Scientist: The target is the copper chaperone PCu(A)C from the Bacteroidota/Chlorobiota group, perhaps only one domain of it. The binder is a nanobody, and both chains are numbered sequentially, not by an antibody scheme.

Target sequence: MAPSTPEVAELTATITDDAFVVDGAWARVGMQGGMSAAYFTISNGLDQDDVLLGATSSVAQATEVHETYDAGEGMMGMRERESLPIAANSLTEFRQGGLHVMFLRLTEELSEGDEVQFTLEFENAGDVTVTAPVRMR

Starting design: QVQLQESGGGLVQPGGSLRLSCAASGTIISDDIMGWYRQAPGKERELVASILTPDYTEYAESVEGRFTISRDNVKNTLYLQMNSLKPEDTAMYYCRDADYKSWGQGTQVTVSS

How does the starting design sit on the target?

Colleague: One thing first: every structure here, and every gain, loss or tie, is a computed estimate, not a laboratory measurement. In the model, the binder covers a patch rich in methionine and edged with arginine. From CDR2, L52, Y56 and E58 all rest against the target's M35, and Y56 also hydrogen-bonds to H66. In CDR1, D32 forms a salt bridge with the target's R137, T27 hydrogen-bonds to that same arginine, and I33 lies on R28. In CDR3, R96 and A98 touch M31, D99 sits against V29 and M136, and K101 pairs with E109. Framework residues Y37 and L47 also lean on M31. This is the first reference.

Scientist: Take CDR3 first. What does A98->E do?

Colleague: It ranks lower than the reference, which stays as it is. A98 is a small side chain resting on the target's M31, and the model can't place E98 with any confidence. A likely reason is that a charged carboxylate is a poor neighbour for a nonpolar methionine.

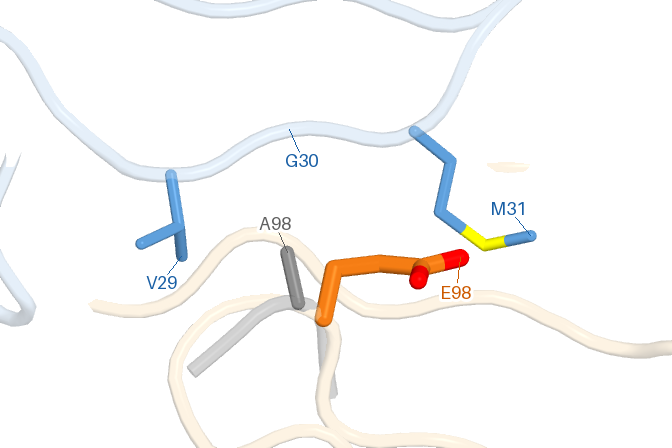
Close-up of A98->E, with the old side chain in gray, the new one in orange and target residues V29, G30 and M31 in blue. Here and below, any dashes link polar atoms that lie close in one sampled model; the description keeps to bonds found in a majority of the models.

Scientist: And in CDR1, I33->L?

Colleague: This substitution is predicted to diminish binding, so the reference is again unchanged. I33 lies against the target's R28, while the position of L33 is uncertain in the model. The two side chains are equally greasy and similar in size, and the contacts don't explain the drop.

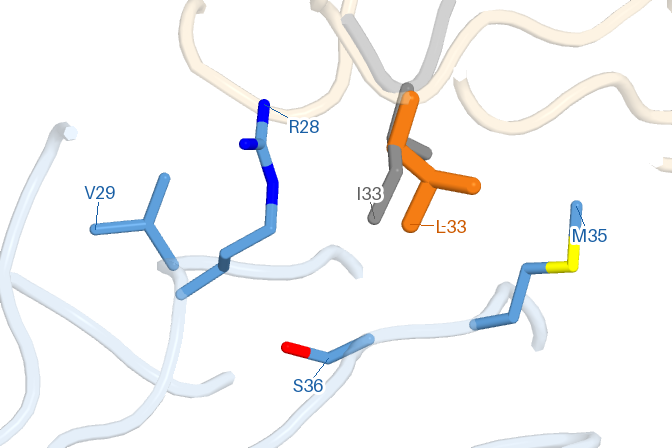
Close-up of I33->L, with target residues R28, V29, M35 and S36.

Scientist: Next is a pair, E58->D/D99->E, which swaps the two acids between CDR2 and CDR3.

Colleague: That design ranks far higher and becomes the reference. D58 keeps E58's contact with the target's M35 and adds a salt bridge with R105. E99 still touches V29 and M136, as D99 did, but now also reaches R137 and hydrogen-bonds to its backbone. Nearby, P54 gains a contact with T68, and the backbone of Y59 hydrogen-bonds to R105. The extra pairing of acids with arginines probably helps, though the two substitutions arrive together and can't be credited separately.

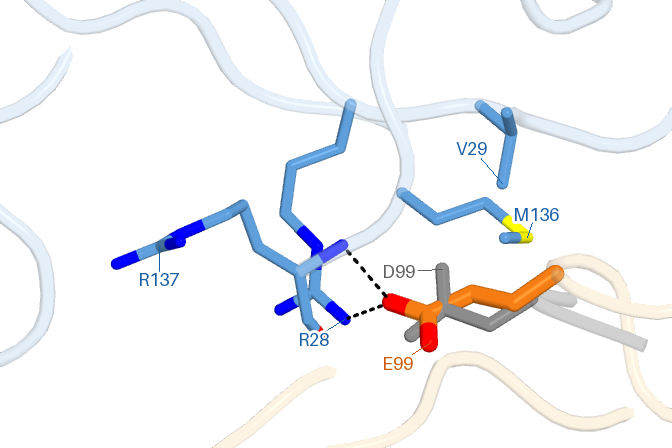
Close-up of D99->E, with target residues R28, V29, M136 and R137.

Scientist: On that new reference, what about L52->F in CDR2?

Colleague: It is predicted to boost binding, and the reference now carries F52. L52 touches the target's M35, S36 and M102. F52 holds all three and adds A37 and M78. The larger, aromatic side chain presumably covers more of this methionine-rich surface.

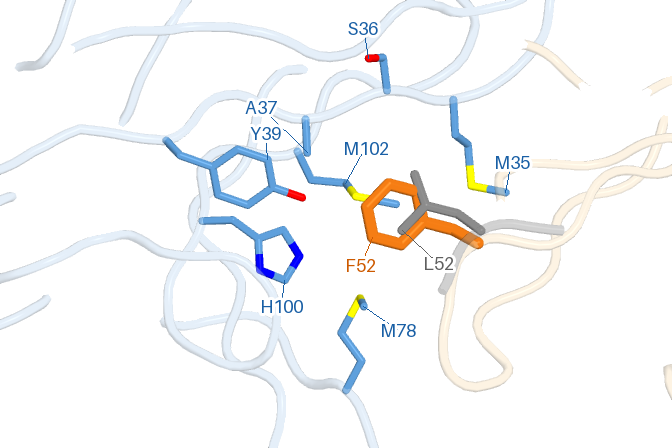
Close-up of L52->F, with target residues M35, S36, A37, Y39, M78, H100 and M102.

Scientist: Then D32->N/F52->G, one substitution in CDR1 and one in CDR2?

Colleague: The design ranks far lower, so both are dropped. In the reference, D32 forms a salt bridge with the target's R28 and lies against R137; N32 keeps only a hydrogen bond to R137. F52 spans five target residues, whereas G52 has just a faint contact with M35. Losing a charge and a large side chain would plausibly both hurt, but this design can't say which matters more.

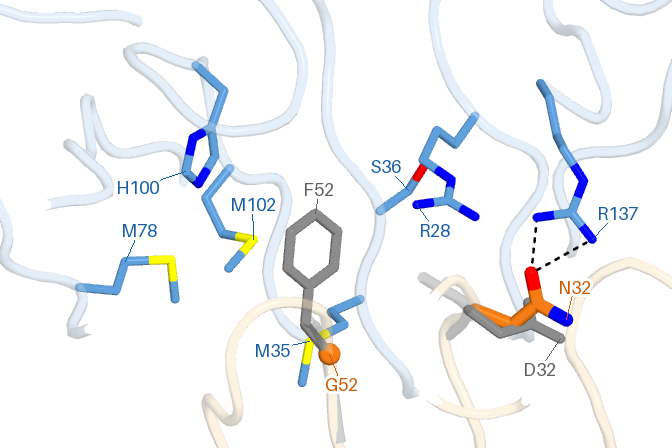
Close-up of D32->N/F52->G, with target residues R28, M35, S36, M78, H100, M102 and R137.

Scientist: What if the acid in CDR1 is kept but lengthened, as D32->E/S50->I?

Colleague: Binding is predicted to diminish strongly, and the reference holds. D32 has its salt bridge with the target's R28, and S50, in CDR2, makes only slight contact with G34 and M35. Neither E32 nor I50 settles into a reliable position in the model. E32 has the same charge as D32, so charge alone doesn't account for the result, and the contacts don't reveal which substitution is to blame.

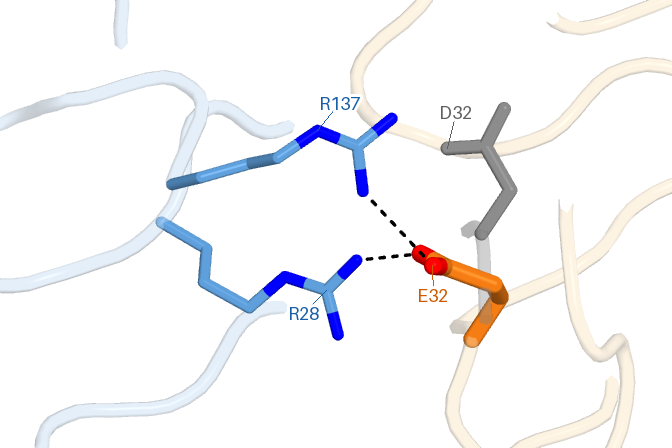
Close-up of D32->E, with target residues R28 and R137.

Scientist: How does F52->L/E99->D compare? It puts back two side chains from the start.

Colleague: Much worse: it ranks far lower than the reference, which keeps F52 and E99. L52 retains only M102 of the five target residues F52 touches. D99 loses M136 but still lies on V29 and R137, still hydrogen-bonds to the backbone of R137, and even gains a salt bridge with R28. P54 also lets go of M76. The shrunken contact at 52 is the more visible loss, but the pair doesn't isolate it.

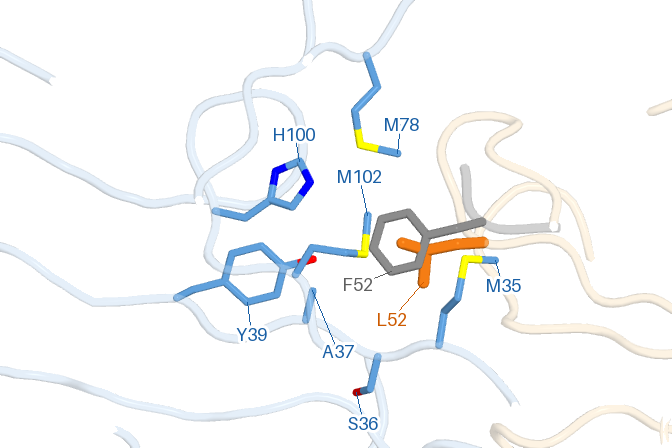
Close-up of F52->L, with target residues M35, S36, A37, Y39, M78, H100 and M102.

Scientist: Now a single substitution in CDR2, D58->Y.

Colleague: A large drop is predicted here, and the reference stays put. D58 forms a salt bridge with the target's R105 and rests against M35; Y58 only grazes G33, M35 and R105. F52 also loses S36 and A37, and the backbone hydrogen bond from Y59 to R105 disappears. With nothing else changed, the loss belongs to this substitution, probably because tyrosine has no negative charge to offer R105.

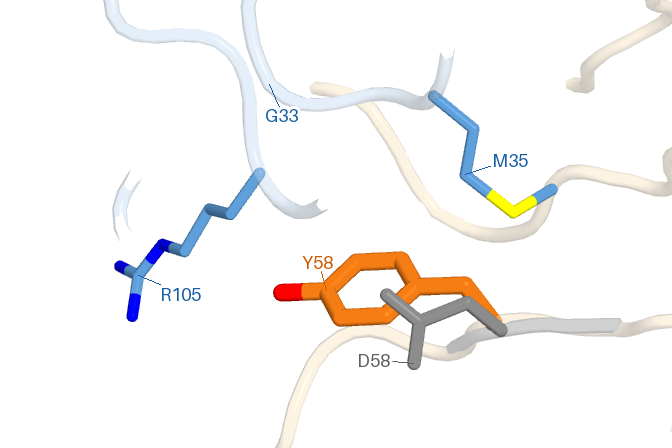
Close-up of D58->Y, with target residues G33, M35 and R105.

Scientist: Back in CDR1, what happens with D31->N/D32->R?

Colleague: The design ranks lower, and the reference carries on with both aspartates. The backbone of D31 hydrogen-bonds to the target's R28 and R137; N31 keeps only the bond to R28. D32's salt bridge with R28 is gone, and R32 makes just a marginal contact there. Putting a positive side chain beside a positive arginine is a plausible cause, though N31 may contribute.

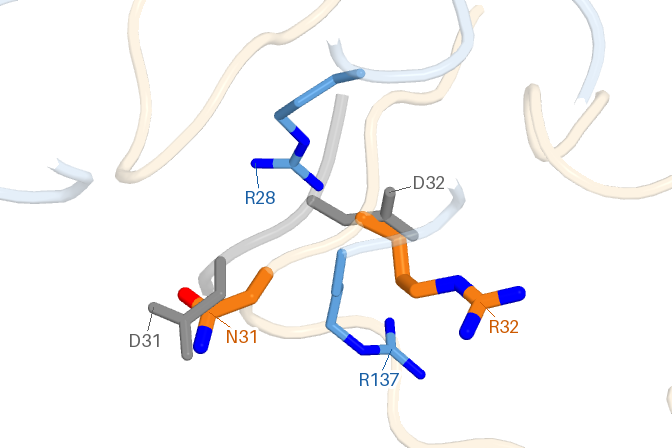
Close-up of D31->N/D32->R, with target residues R28 and R137.

Scientist: And D31->W/I33->R, also in CDR1?

Colleague: This pair is predicted to diminish binding by a wide margin, so neither is kept. D31 contacts the target's R28 and R137, and I33 lies on R28, but the model leaves both W31 and R33 poorly placed. The pair removes a negative charge and adds a positive one near two arginines, which may be the trouble. Their separate effects are unknown.

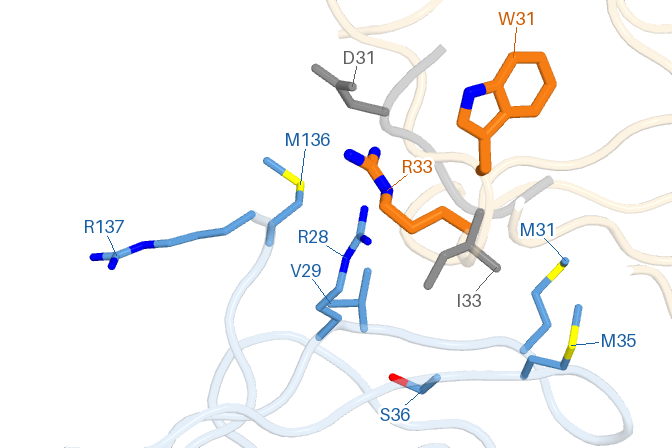
Close-up of D31->W/I33->R, with target residues R28, V29, M31, M35, S36, M136 and R137.

Scientist: Try position 33 another way, with I33->N/P54->A.

Colleague: It ranks higher, and the reference now has N33 and A54. Where I33 only lay against the target's R28, the side chain of N33 hydrogen-bonds to the backbone of V29 and M35. D31 gains a salt bridge with R28, and F52 picks up R28 while losing M78. In CDR2, A54 keeps M76 but gives up P54's contacts with T68 and G77. The new polar bonds from N33 are the likelier benefit, though the two substitutions aren't tested apart.

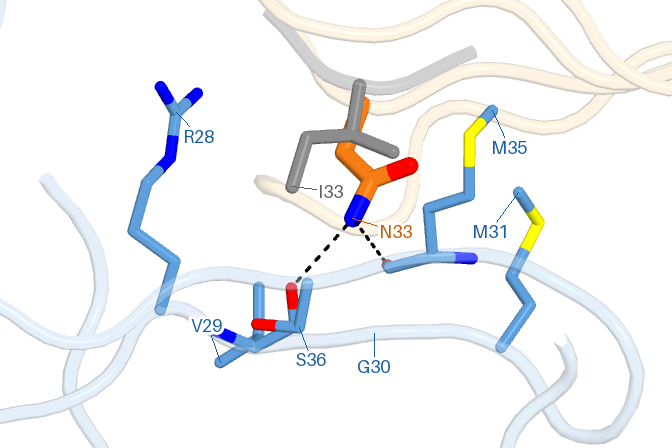
Close-up of I33->N, with target residues R28, V29, G30, M31, M35 and S36.

Scientist: With N33 in place, what does N33->T/F52->L do?

Colleague: Ranking falls far below the reference, which is left alone. T33 hydrogen-bonds to the backbone of the target's V29 but not of M35, and L52 loses A37 from F52's contacts. A98 also loses G30, while D31 gains R137 and Y56 gains H100. Both new side chains are smaller and do a little less, but those modest changes hardly explain so large a fall.

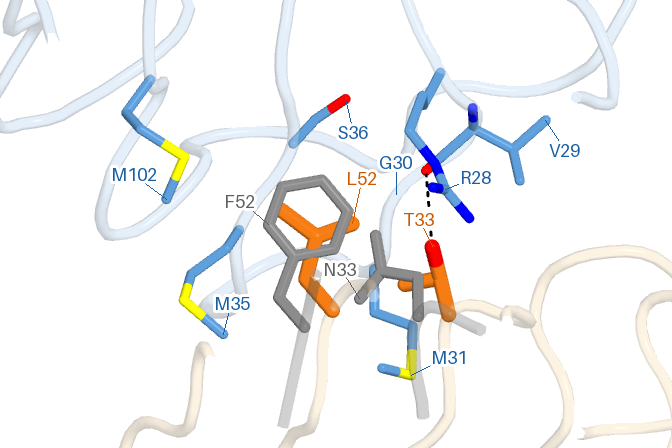
Close-up of N33->T/F52->L, with target residues R28, V29, G30, M31, M35, S36 and M102.

Scientist: What about two tyrosines, N33->Y/D58->Y?

Colleague: Another steep predicted loss, and the reference remains. N33's bonds to the target's V29 and M35 and D58's salt bridge with R105 are both put at risk, and neither Y33 nor Y58 is placed with confidence. D58->Y alone already ranks far lower on an earlier reference, so it probably accounts for much of this; the share due to Y33 is unclear.

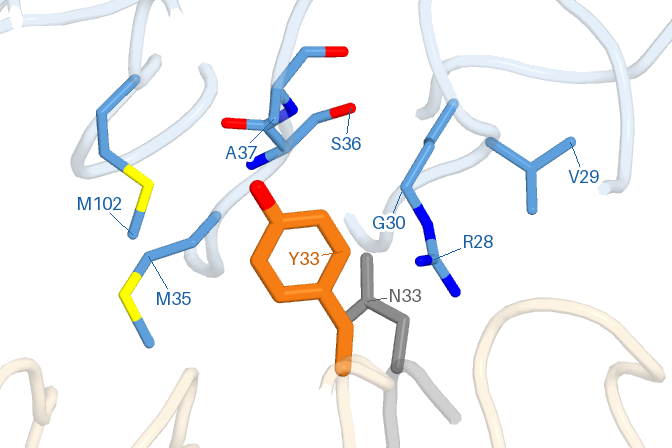
Close-up of N33->Y, with target residues R28, V29, G30, M35, S36, A37 and M102.

Scientist: And Y56->I in CDR2?

Colleague: This one is predicted neither to boost nor to diminish binding noticeably, so the reference keeps Y56. That tyrosine touches the target's M35, H66, M78 and M102. I56 gives up H66 and M102 but still covers M35 and M78, and a nonpolar side chain suits those methionines, which may be why little changes.

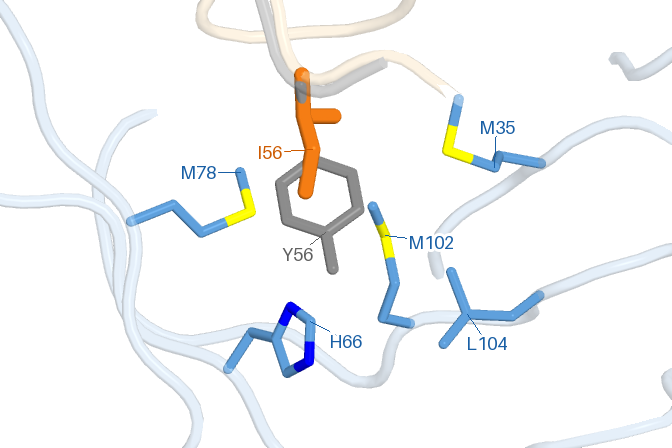
Close-up of Y56->I, with target residues M35, H66, M78, M102 and L104.

Scientist: What about Y100->R, in CDR3?

Colleague: It ranks about level with the reference, which retains Y100. Y100 has only a slight contact with the target's M136, so there is little to lose. R100 comes close to R137, a like charge, and A98 loses G30, yet neither registers as a clear penalty.

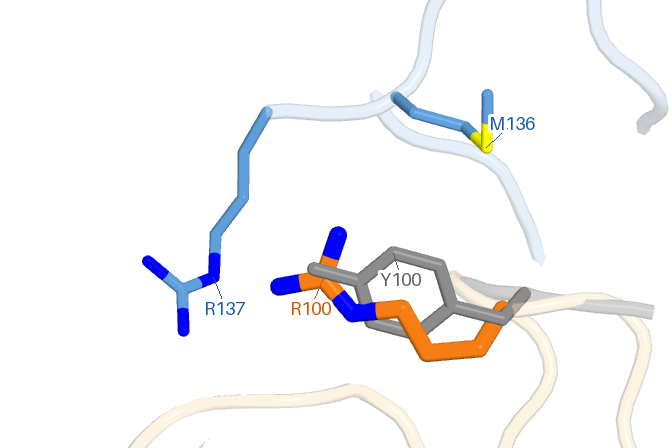
Close-up of Y100->R, with target residues M136 and R137.

Scientist: So which design stands at the end?

Colleague: The reference carrying N33, F52, A54, D58 and E99 is the best overall, and it ranks far higher than the starting design. Its interface is predicted with confidence.

Final design: QVQLQESGGGLVQPGGSLRLSCAASGTIISDDNMGWYRQAPGKERELVASIFTADYTDYAESVEGRFTISRDNVKNTLYLQMNSLKPEDTAMYYCRDAEYKSWGQGTQVTVSS

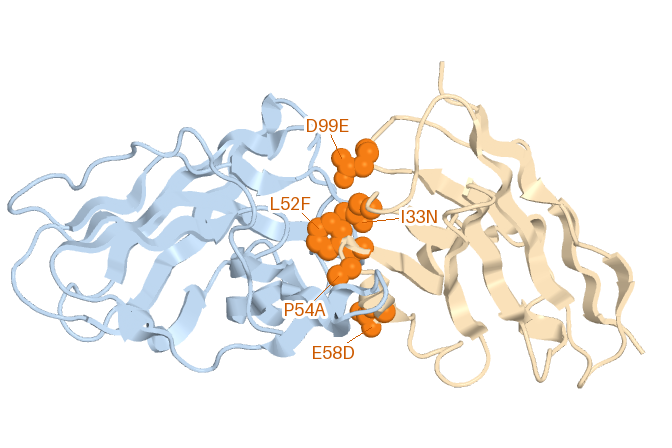
The whole final complex, with the target in pale blue, the binder in pale orange and the side chains that differ from the start as orange spheres.

Scientist: What does this target want from a binder, then?

Colleague: The predictions favor a broad nonpolar centre ringed by acids. At the centre, position 52 does best with a large aromatic: F52 lies across the target's M35, S36, A37 and M102, and L52->F helps on its own. Both designs that return to leucine fall far, though each carries a second substitution. Position 56 is more forgiving, since tyrosine and isoleucine rank alike.

Around that centre, the target's arginines call for negative charge. D58 pairs with R105, and replacing it with tyrosine is the clearest single loss. E99 reaches R28 and R137, though its benefit is never separated from its partner's. In CDR1, aspartate at 31 and 32 faces the same two arginines; every design that changes either one ranks lower, always with a second substitution present. Even glutamate at 32 comes with a large loss, so an acid of the wrong length may not do.

Position 33 appears to want asparagine, whose side chain bonds to the backbone of V29 and M35, while leucine, arginine, threonine and tyrosine all appear in designs that rank lower. Position 98 should stay small and uncharged beside M31. Position 100 seems to matter little.

What to avoid, then, is positive charge facing R28, a carboxylate against M31, and anything that shrinks the contact at 52 or removes the acid at 58.